The target is a DeoR family transcriptional regulator from Bacillaceae, possibly just one domain of it. The site lies near its C-terminal end, mostly on loops and helices.

Target sequence: MSLLAEERKKRIIEIVNNEGQVKVNNLAKIFKVSTETIRRHLEELESEQKIRKVHGGAVRVEEDSNELSMFKRRILHIDQKIIIGLKAASFVEDGEVIFIDEGSTTLQMASSIKRKKDVTVITNSFPFAAKLMEYEDNEHPFKGEMIFLGGHVKGDHFRTSGSLAEKMAKELFVDKAFISIDGLDYHAGITSYDLDKCMLSNIFMANAKQSYILSDSSKIGNIANYKIQDLSEVNYIITNVPYVKDFGINDSKWIQAD

The binder is a nanobody (VHH), starting as: QWQLVESGGGLVQAGGSLRLSCTASGFSVDTYYMAWYRQTAGNEREWVAFIFSNGVLVYAKSVKGRFTISRDNAKNTVYLQMNSLKPEDTAVYYCATRDRNAPPKSDFNYWGQGTPVTVSS

Computed backbone of the complex, before any changes:
């Protein structure tokens, strides 16, 4: 089907640009198609100057022109937060109860969650709640349930927190908690700059069957002021950064968003 | 075979700047990721900065905002621009990479010989 073939070619370009090179056999396994189909795709992509063929695979093309450079930058400059949010939302199953922490990265989950069936969303985030309830003529409205945590609102934080929110949170148990952070460090664990945010996030991690930490590259190696939790208590870390052993984090927790 | 050669180290006063270079041969610096590590006497090597093939940058907290990793594909070279240097930045700096096909838990496969940096107070 031509639409499916175009999606495979688009995905091949992403893989080549992210990994630097790819092998025909690996692509055939990933997409569950023949190596002949992959070679055809690579020939088409090379003729469009989007990859460079090599023996047994393809490699990244160097930027050669202003027009191609601008086009490639627009396609390949995907916001880290968008990629992470899309990957995180893919773990949400129909019928689940989930907590969504306030944050610019967790906010990127909202559009995908709108399309899920029978999901109950618990959140303290004004931007997330607003995005979830947003209606447009050609968008699928959210048909699940939302529990908005009440509580104290400080300054321009755009979220609830504090002892009232914590009292409510202690009585709520979720299948999955999606947690925003400011720091991810092998020694200090996960941290943030606001104490009340850390305390609320900690409660939902404790009350979740599985916890997912959403982190872009700026959080890796950073230590903020207040501890949310030890890394041993984290189930998964969703990031667009490839795994590196020397970050000190167990590879079983590392989920690369692509 | 793969080779990494660091250069640009030296003696500099606190607050000063230095630019390290790492020239690769046998592979392209944009094929996978490149990294800078540093090592002080009596300690293990610690990571400083990464540049990934997709353009993502990662910095250790101790250098964030002061150091910048970059690459020049035409020269097959990776740089570490070090600004606002502190005496605690004194170390031997190593350029590093690994085979993209190596198991995720393995260490870097390839190291340079290192370039010493001394920051005087």
């Amino acid at each position: 089907m031509s639409l499916l073939a175009e999606e495979r070619k688009k995905r091949i370009i992403e893989i080549v640009n992210n990994e630097g090179q790819v092998k025909v056999n690996n692509l055939a396994k990933i997409f569950k198609v023949s190596t002949e189909t992959i070679r055809r795709h690579l020939e088409e992509l090379e003729s469009e100057q989007k990859i460079r063929k090599v023996h047994g695979g393809a490699v990244r093309v160097e930027e050669d022109s202003n027009e191609l450079s601008m086009f490639k930058r627009r396609i390949l400059h995907i916001d880290q937060k968008i990629i992470i949010g899309l990957k995180a939302a893919s773990f949400v199953e129909d019928g689940e109860v989930i907590f969504i922490d306030e944050g610019s990265t967790t906010l990127q989950m909202a559009s995908s969650i709108k399309r899920k069936k029978d999901v109950t969303v618990i959140t303290n985030s004004f931007p997330f709640a607003a995005k979830l309830m947003e209606y447009e003529d050609n968008e699928h409205p959210f048909k699940g349930e939302m529990i908005f945590l009440g509580g104290h609102v400080k300054g321009d934080h755009f979220r609830t927190s504090g002892s009232l929110a914590e009292k409510m949170a202690k009585e709520l148990f979720v299948d999955k908690a999606f947690i925003s952070i400011d720091g991810l460090d092998y020694h200090a664990g996960i941290t943030s700059y606001d104490l009340d945010k850390c305390m609320l996030s900690n409660i939902f991690m404790a009350n979740a069957k599985q916890s997912y930490i959403l982190s872009d590259s700026s959080k890796i190696g950073n230590i903020a002021n207040y501890k949310i939790q030890d890394l041993s208590e984290v189930n998964y870390i969703i990031t667009n950064v490839p795994y590196v052993k020397d970050f000190g984090i167990n590879d079983s927790k590392w989920i690369q968003a692509d | 075979q793969w080779q990494l050669v660091e250069s640009g180290g030296g003696l500099v006063q606190a607050g000063g700047s230095l630019r390290l270079s790492c020239t690769a041969s046998g592979f392209s610096v944009d094929t996978y990721y490149m990294a800078w590590y540093r090592q002080t006497a009596g300690n293990e090597r610690e990571w400083v900065a990464f540049i990934f093939s997709n353009g993502v940058l990662v910095y250790a907290k101790s250098v964030k905002g002061r150091f910048t990793i970059s690459r020049d594909n035409a020269k097959n070279t990776v740089y570490l621009q070090m600004n606002s240097l502190k005496p605690e930045d004194t170390a031997v700096y190593y350029c590093a990479t690994r085979d993209r096909n190596a198991p995720p838990k393995s260490d870097f496969n390839y190291w340079g010989q290192g370039t010493p940096v001394t920051v005087s107070s």

Numbering is sequential along each chain and follows no antibody scheme. All structures and binding changes here come from computational prediction, not measurement. Each variant edits the best binder so far, called the incumbent, and is compared with it.

Binder Val58, in CDR2, rests against target Ile220, Val241 and Phe247. Is p.Val58Trp a help, a hindrance, or neither for binding?

Result: A large predicted hindrance. The variant has no reliable placement on the target, probably because tryptophan is too bulky for this hydrophobic patch.

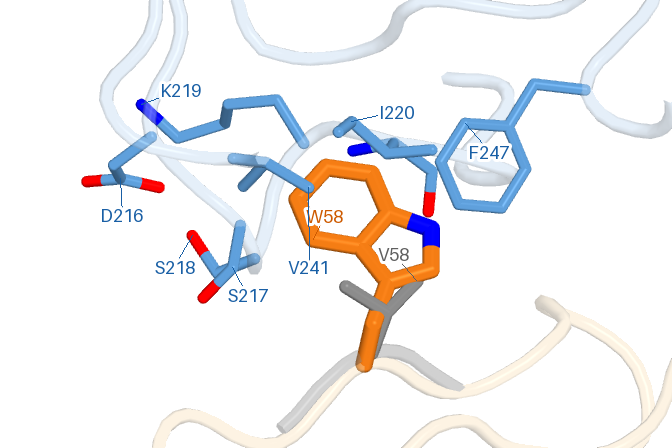
The p.Val58Trp edit on the earlier pose, with the old side chain gray, the new one orange and target residues, including Ile220, Val241 and Phe247, blue. In every panel, a dashed line is a polar contact in that particular model; the text follows the consensus of the predictions, so the two can differ.

Binder Val56, in CDR2, only grazes target Ser217, Asn240 and Val241. Will the target be bound less tightly after p.Val56Met?

Result: Yes, far less tightly in the prediction. The binding arrangement becomes uncertain, suggesting that even this lightly engaged position lacks room for a longer side chain.

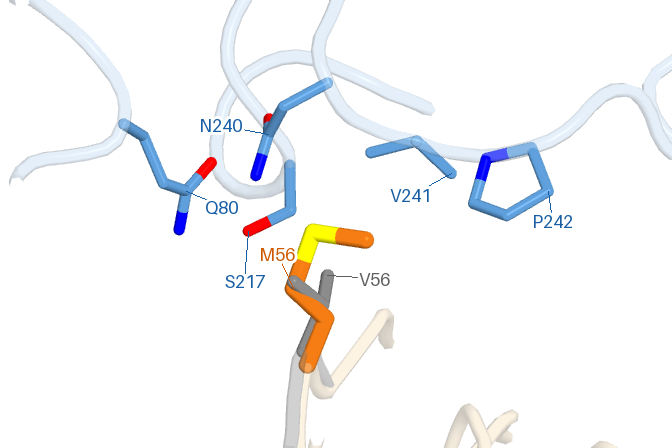
The p.Val56Met edit on the earlier pose, near target Ser217, Asn240 and Val241.

In CDR3, binder Asp107 forms a salt bridge with target Lys245, while binder Phe108 has no consistent contact. Do p.Asp107Pro and p.Phe108Tyr together raise, lower, or preserve binding?

Result: They lower predicted binding sharply, leaving no dependable pose. Proline removes the charge and restricts the backbone, a plausible cause, although it is not tested alone.

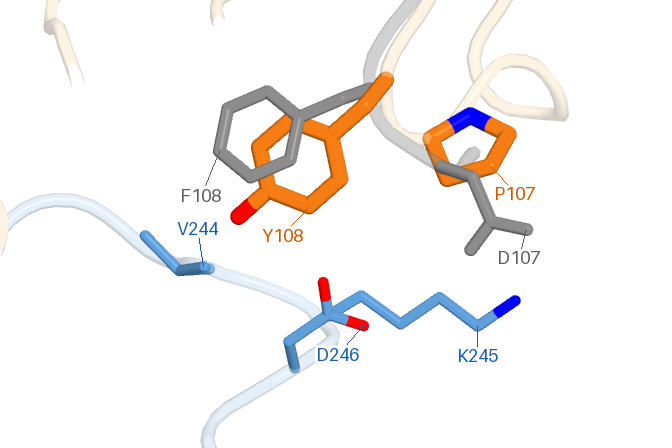
The p.Asp107Pro and p.Phe108Tyr edits on the earlier pose, with target Val244, Lys245 and Asp246.

Also in CDR3, binder Ser106 brushes target Lys245, and binder Phe108 remains unengaged. If the binder carried p.Ser106Gly and p.Phe108Tyr, would binding get stronger?

Result: No, modelled binding would stay about the same, so the starting design remains the incumbent. Neither new residue holds a contact, and binder Asp107 loses its salt bridge. Both that loss and Tyr108 seem tolerable, which points to proline's backbone restriction in the previous variant.

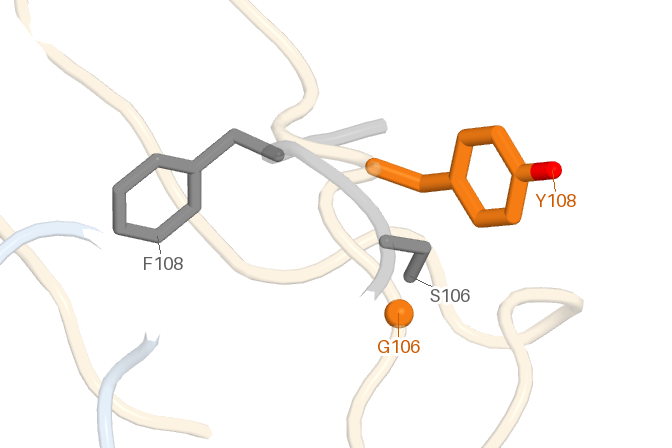
The p.Ser106Gly and p.Phe108Tyr edits, with the old binder overlaid on the new pose.

Binder Thr31, in CDR1, makes no lasting contact with the target. Does p.Thr31Asn reduce binding?

Result: No, it increases predicted binding, and this variant becomes the incumbent. Asn31 makes no lasting contact either, but binder Tyr33 now lies against target Pro242. The effect may be indirect, through the shape of CDR1.

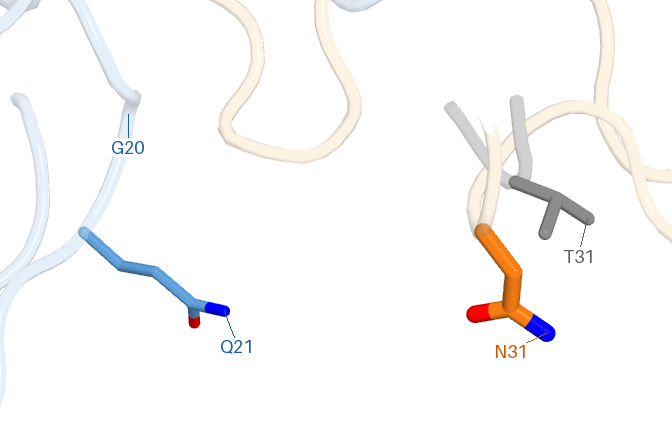
The p.Thr31Asn edit, with target Gly20 and Gln21.

Binder Val58 still sits against target Ile220, Val241 and Phe247, while CDR3's Pro104 skims target Tyr243, Lys245 and Asp251. What is your verdict on p.Val58His with p.Pro104Leu: help, hindrance, or neither?

Result: A severe hindrance to computed binding, with no trustworthy pose. A larger, polar ring probably suits the hydrophobic patch poorly, but losing proline's rigidity could also contribute.

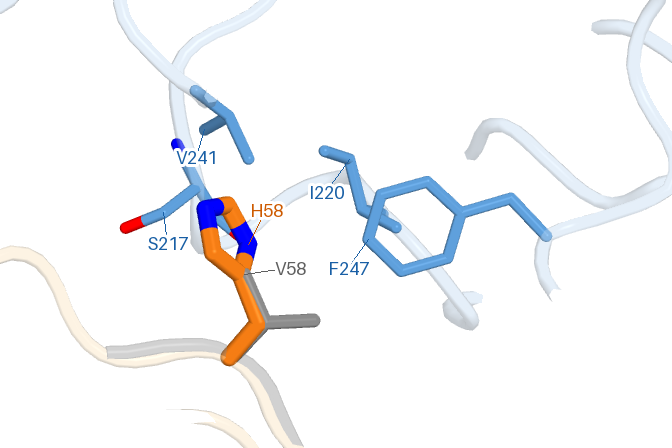
The p.Val58His edit on the earlier pose, beside target Ile220, Val241 and Phe247.

Binder Tyr59, in CDR2, lightly touches target Ile220, and in this incumbent binder Phe108 leans on target Val244. Will the target be held less tightly after p.Tyr59Trp and p.Phe108Ile?

Result: Yes, less tightly, as modelled. Trp59 keeps the same faint contact, and Ile108 merely grazes target Asp246. Binder Tyr33 leaves target Pro242, and binder Lys105 loses its packing and salt bridge with target Asp251. Isoleucine may replace the flat ring poorly, though either edit could be responsible.

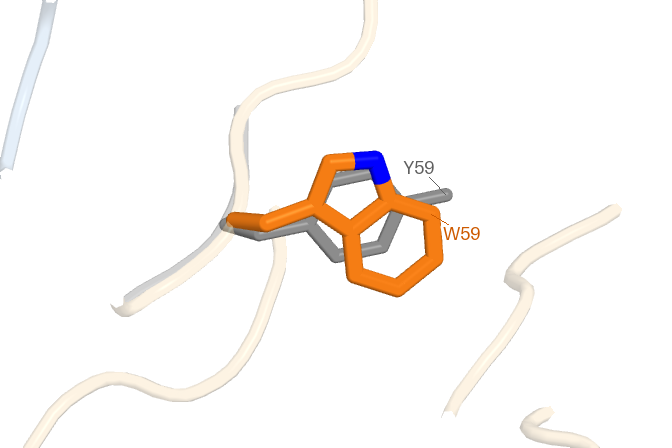
A close-up of p.Tyr59Trp.

Binder Arg100, in CDR3, has no regular partner on the target. Does p.Arg100Lys raise, lower, or preserve binding?

Result: It roughly preserves predicted binding, and the incumbent stays. Lysine also finds no partner, so exchanging one positive side chain for another probably changes little.

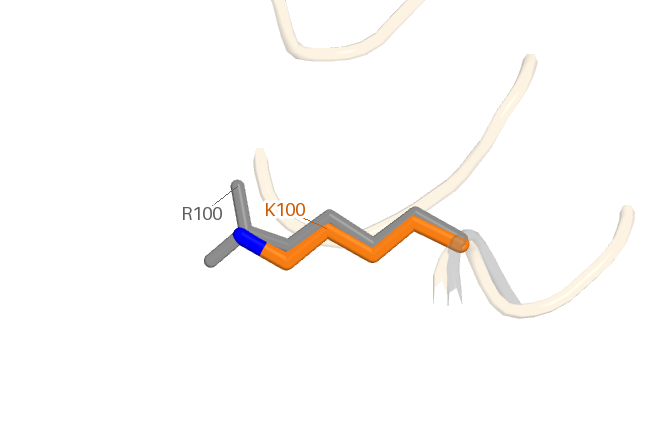
A close-up of p.Arg100Lys.

In CDR2, binder Leu57 hydrogen-bonds through its backbone to target Ser217, and in CDR3, Arg98 bonds to the backbone of target Tyr243. With p.Leu57Gln and p.Arg98Gly, would binding get stronger?

Result: No, it is predicted to weaken greatly instead. Gln57 scarcely reaches Ser217, and Gly98 disengages. Binder Tyr33 and Lys105 again lose their holds on target Pro242 and Asp251. Losing both hydrogen bonds may loosen the wider interface, but the edits' shares cannot be separated.

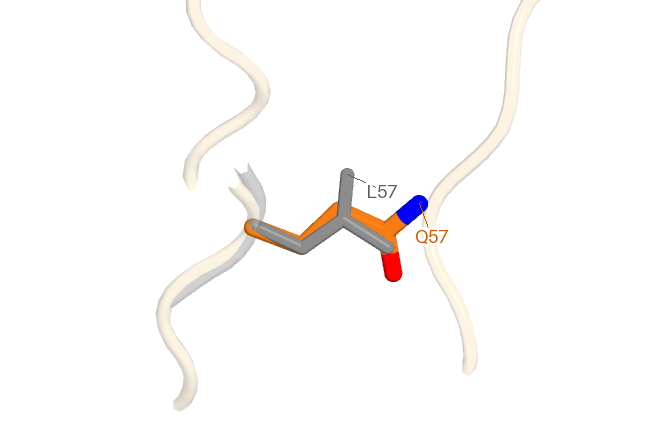
The p.Leu57Gln edit, with the old binder overlaid on the new pose.

Binder Phe50, in CDR2, presses against target Val244 and Phe247. Does p.Phe50Leu reduce binding?

Result: Yes, it greatly reduces computed binding, and no convincing pose emerges. Leucine is also hydrophobic, so the ring's size and flat shape probably matter.

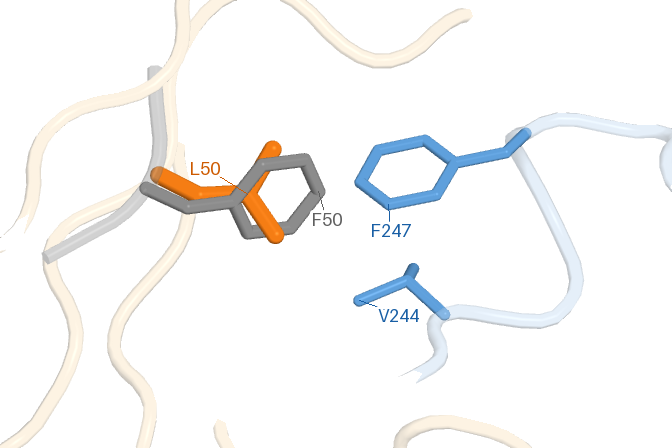
The p.Phe50Leu edit, with target Val244 and Phe247.

Binder Leu57 has its backbone bond to target Ser217, and binder Phe108 meets target Val244. Are p.Leu57Ser and p.Phe108Pro together a help, a hindrance, or neither?

Result: A predicted hindrance. Ser57 only brushes Ser217, and Pro108 only brushes target Asp246. Binder Phe52, Val58 and Lys105 gain packing on target Phe247, Ser217 and Tyr243, respectively. However, binder Tyr33 and Lys105 stop packing against target Pro242 and Asp251, and binder Asp107 loses its salt bridge. The interface appears to shift into a poorer fit.

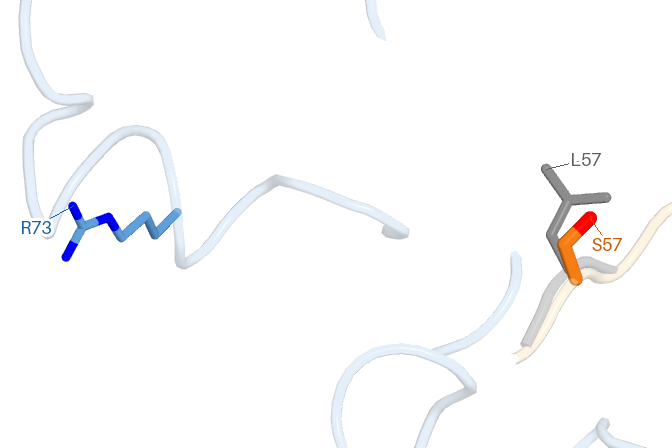
The p.Leu57Ser edit, with target Arg73.

Binder Tyr32, in CDR1, has no stable contact, while CDR3's Lys105 lies against target Asp251 in a salt bridge. Will the target be bound less tightly after p.Tyr32Asn and p.Lys105Asn?

Result: No, more tightly in the prediction, and both edits enter the incumbent. Asn32 stays unengaged. Asn105 hydrogen-bonds to Asp251 and, through its backbone, to target Lys245, while binder Phe50 gains packing on target Asp246. A short amide may fit here better than flexible lysine, though neither edit is isolated.

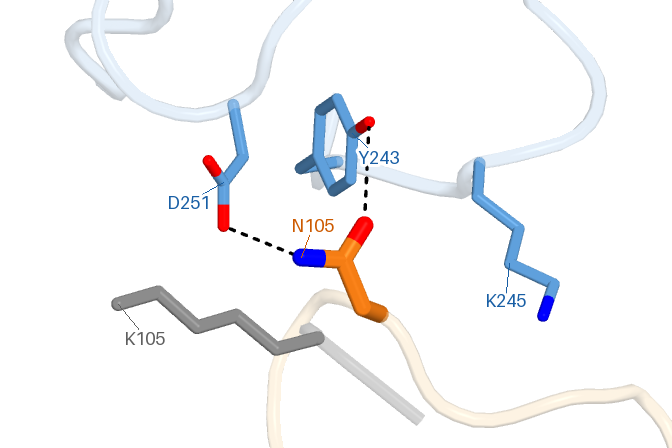
The p.Lys105Asn edit, with target Tyr243, Lys245 and Asp251.

Neither Arg100 nor Asn101 in the binder's CDR3 consistently touches the target. Do p.Arg100Lys and p.Asn101Asp raise, lower, or preserve binding?

Result: They raise modelled binding, and both are carried forward. Neither new residue engages the target, but binder Asn54, in CDR2, now rests on target Pro242. Lys100 alone was neutral in an earlier incumbent, hinting at Asp101 or the combination, but the contacts do not reveal how.

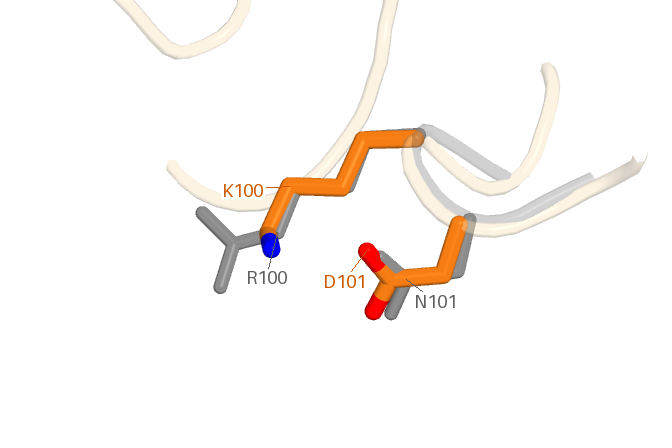
A close-up of p.Arg100Lys and p.Asn101Asp.

Binder Arg98 now only skims target Tyr243 and Val244. If the binder carried p.Arg98Ile, would binding strengthen?

Result: No, predicted binding would weaken instead. Ile98 holds no contact, and binder Tyr33, Phe50 and Asn54 lose packing on target Val244, Asp246 and Pro242, respectively. Binder Asp107 comes close to the similarly negative Asp246, so arginine may help balance charge or position CDR3.

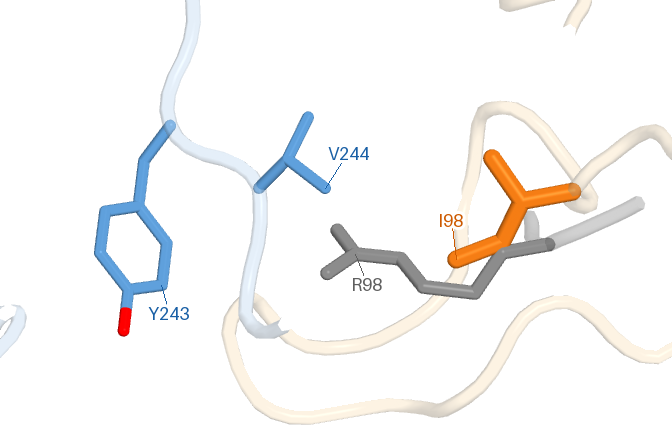
The p.Arg98Ile edit, with target Tyr243 and Val244.

Binder Phe52, in CDR2, covers target Val241, Pro242 and Val244, while binder Leu57 keeps its backbone bond to target Ser217. Do p.Phe52Asn and p.Leu57Thr reduce binding?

Result: Yes, they reduce expected binding drastically, and the binder cannot be placed reliably. Replacing a ring with a small polar group likely sacrifices hydrophobic packing, although Thr57 may share the blame.

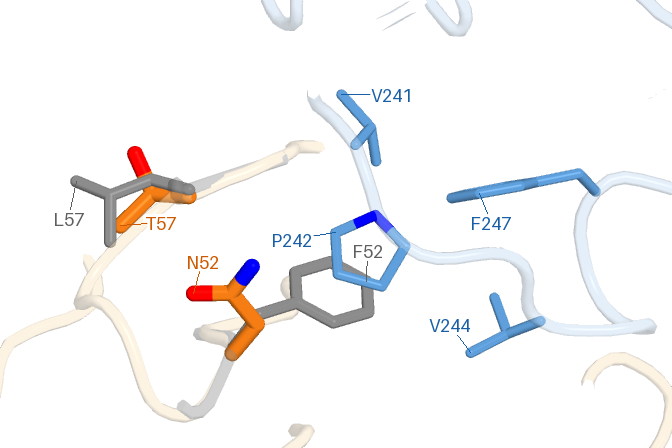
The p.Phe52Asn and p.Leu57Thr edits on the earlier pose, with target Val241, Pro242, Val244 and Phe247.

Binder Phe108 still rests on target Val244. Is p.Phe108Arg a help, a hindrance, or neither?

Result: A major predicted hindrance. Arg108 finds no steady partner. Binder Tyr33 and Phe50 lose packing on target Pro242 and Asp246, and binder Asn54 loses a hydrogen bond to the backbone of target Asn240. A backbone bond from binder Asn105 to target Lys245 does not compensate. A charged side chain presumably suits the nonpolar valine poorly.

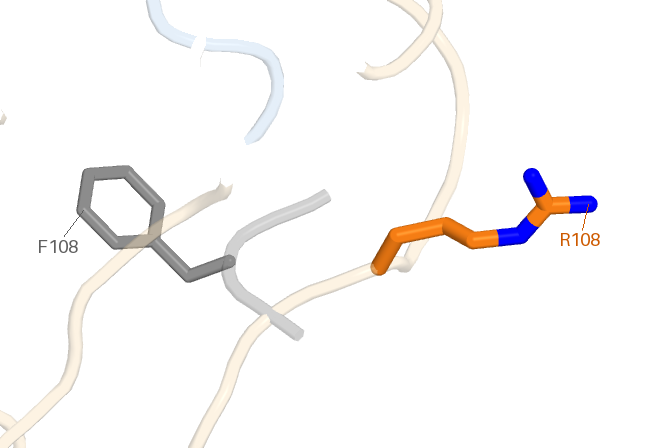
The p.Phe108Arg edit, with the old binder overlaid on the new pose.

Binder Tyr33, in CDR1, lies across target Pro242 and Val244, and binder Asn105 hydrogen-bonds to target Asp251. Will the target be held less tightly after p.Tyr33Phe and p.Asn105Ser?

Result: Yes, much less tightly, as computed. Phe33 retains only Val244, and Ser105 just grazes target Tyr243 and Lys245. Binder Asn54 loses its hydrogen bond and packing, and binder Phe108 leaves Val244. Serine may be too short to reach Asp251, and tyrosine's hydroxyl may also matter.

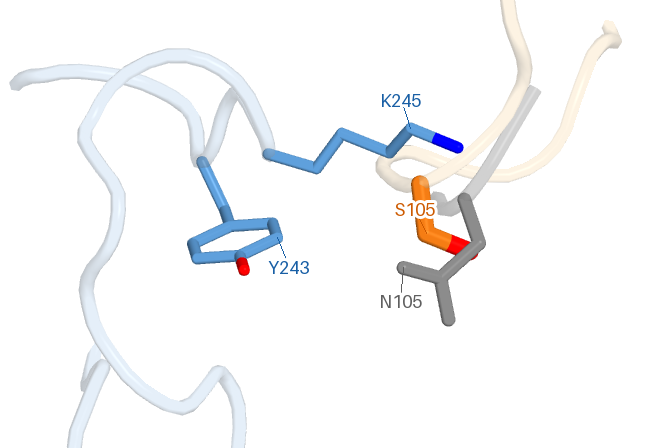
The p.Asn105Ser edit near target Tyr243 and Lys245, with the old binder overlaid on the new pose.

The best design overall carries p.Thr31Asn, p.Tyr32Asn, p.Arg100Lys, p.Asn101Asp and p.Lys105Asn. It is predicted to bind far better than the start, with a confidently modelled interface.

Final sequence: QWQLVESGGGLVQAGGSLRLSCTASGFSVDNNYMAWYRQTAGNEREWVAFIFSNGVLVYAKSVKGRFTISRDNAKNTVYLQMNSLKPEDTAVYYCATRDKDAPPNSDFNYWGQGTPVTVSS

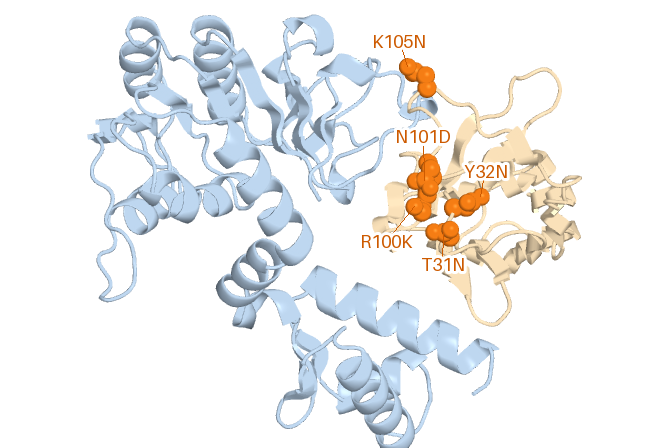
The whole final complex, with the target pale blue, the binder pale orange and side chains that differ from the start as orange spheres.

For this target, the predictions favor a closely fitted hydrophobic center. Binder Tyr33, Phe50, Phe52 and Phe108 set aromatic rings around target Val244, while compact Val58 meets target Ile220, Val241 and Phe247, with binder Val56 alongside. Framework Tyr37 and Trp47, never edited, add packing and hydrogen bonds at target Asp246.

Around that center, the favored design makes polar links: binder Asn54 to the backbone of target Asn240, the backbone of binder Leu57 to target Ser217, and binder Asn105 to target Asp251. The salt bridge from binder Asp107 to target Lys245 appears dispensable. Small polar residues at loop positions outside the interface, such as binder Asn31, may help indirectly.

The predictions argue against enlarging binder positions 56 or 58, removing the rings at 50 or 108, or replacing Arg98. On evidence from paired edits only, they also discourage proline at 107, asparagine at 52, changes to Leu57, and Phe33 combined with Ser105.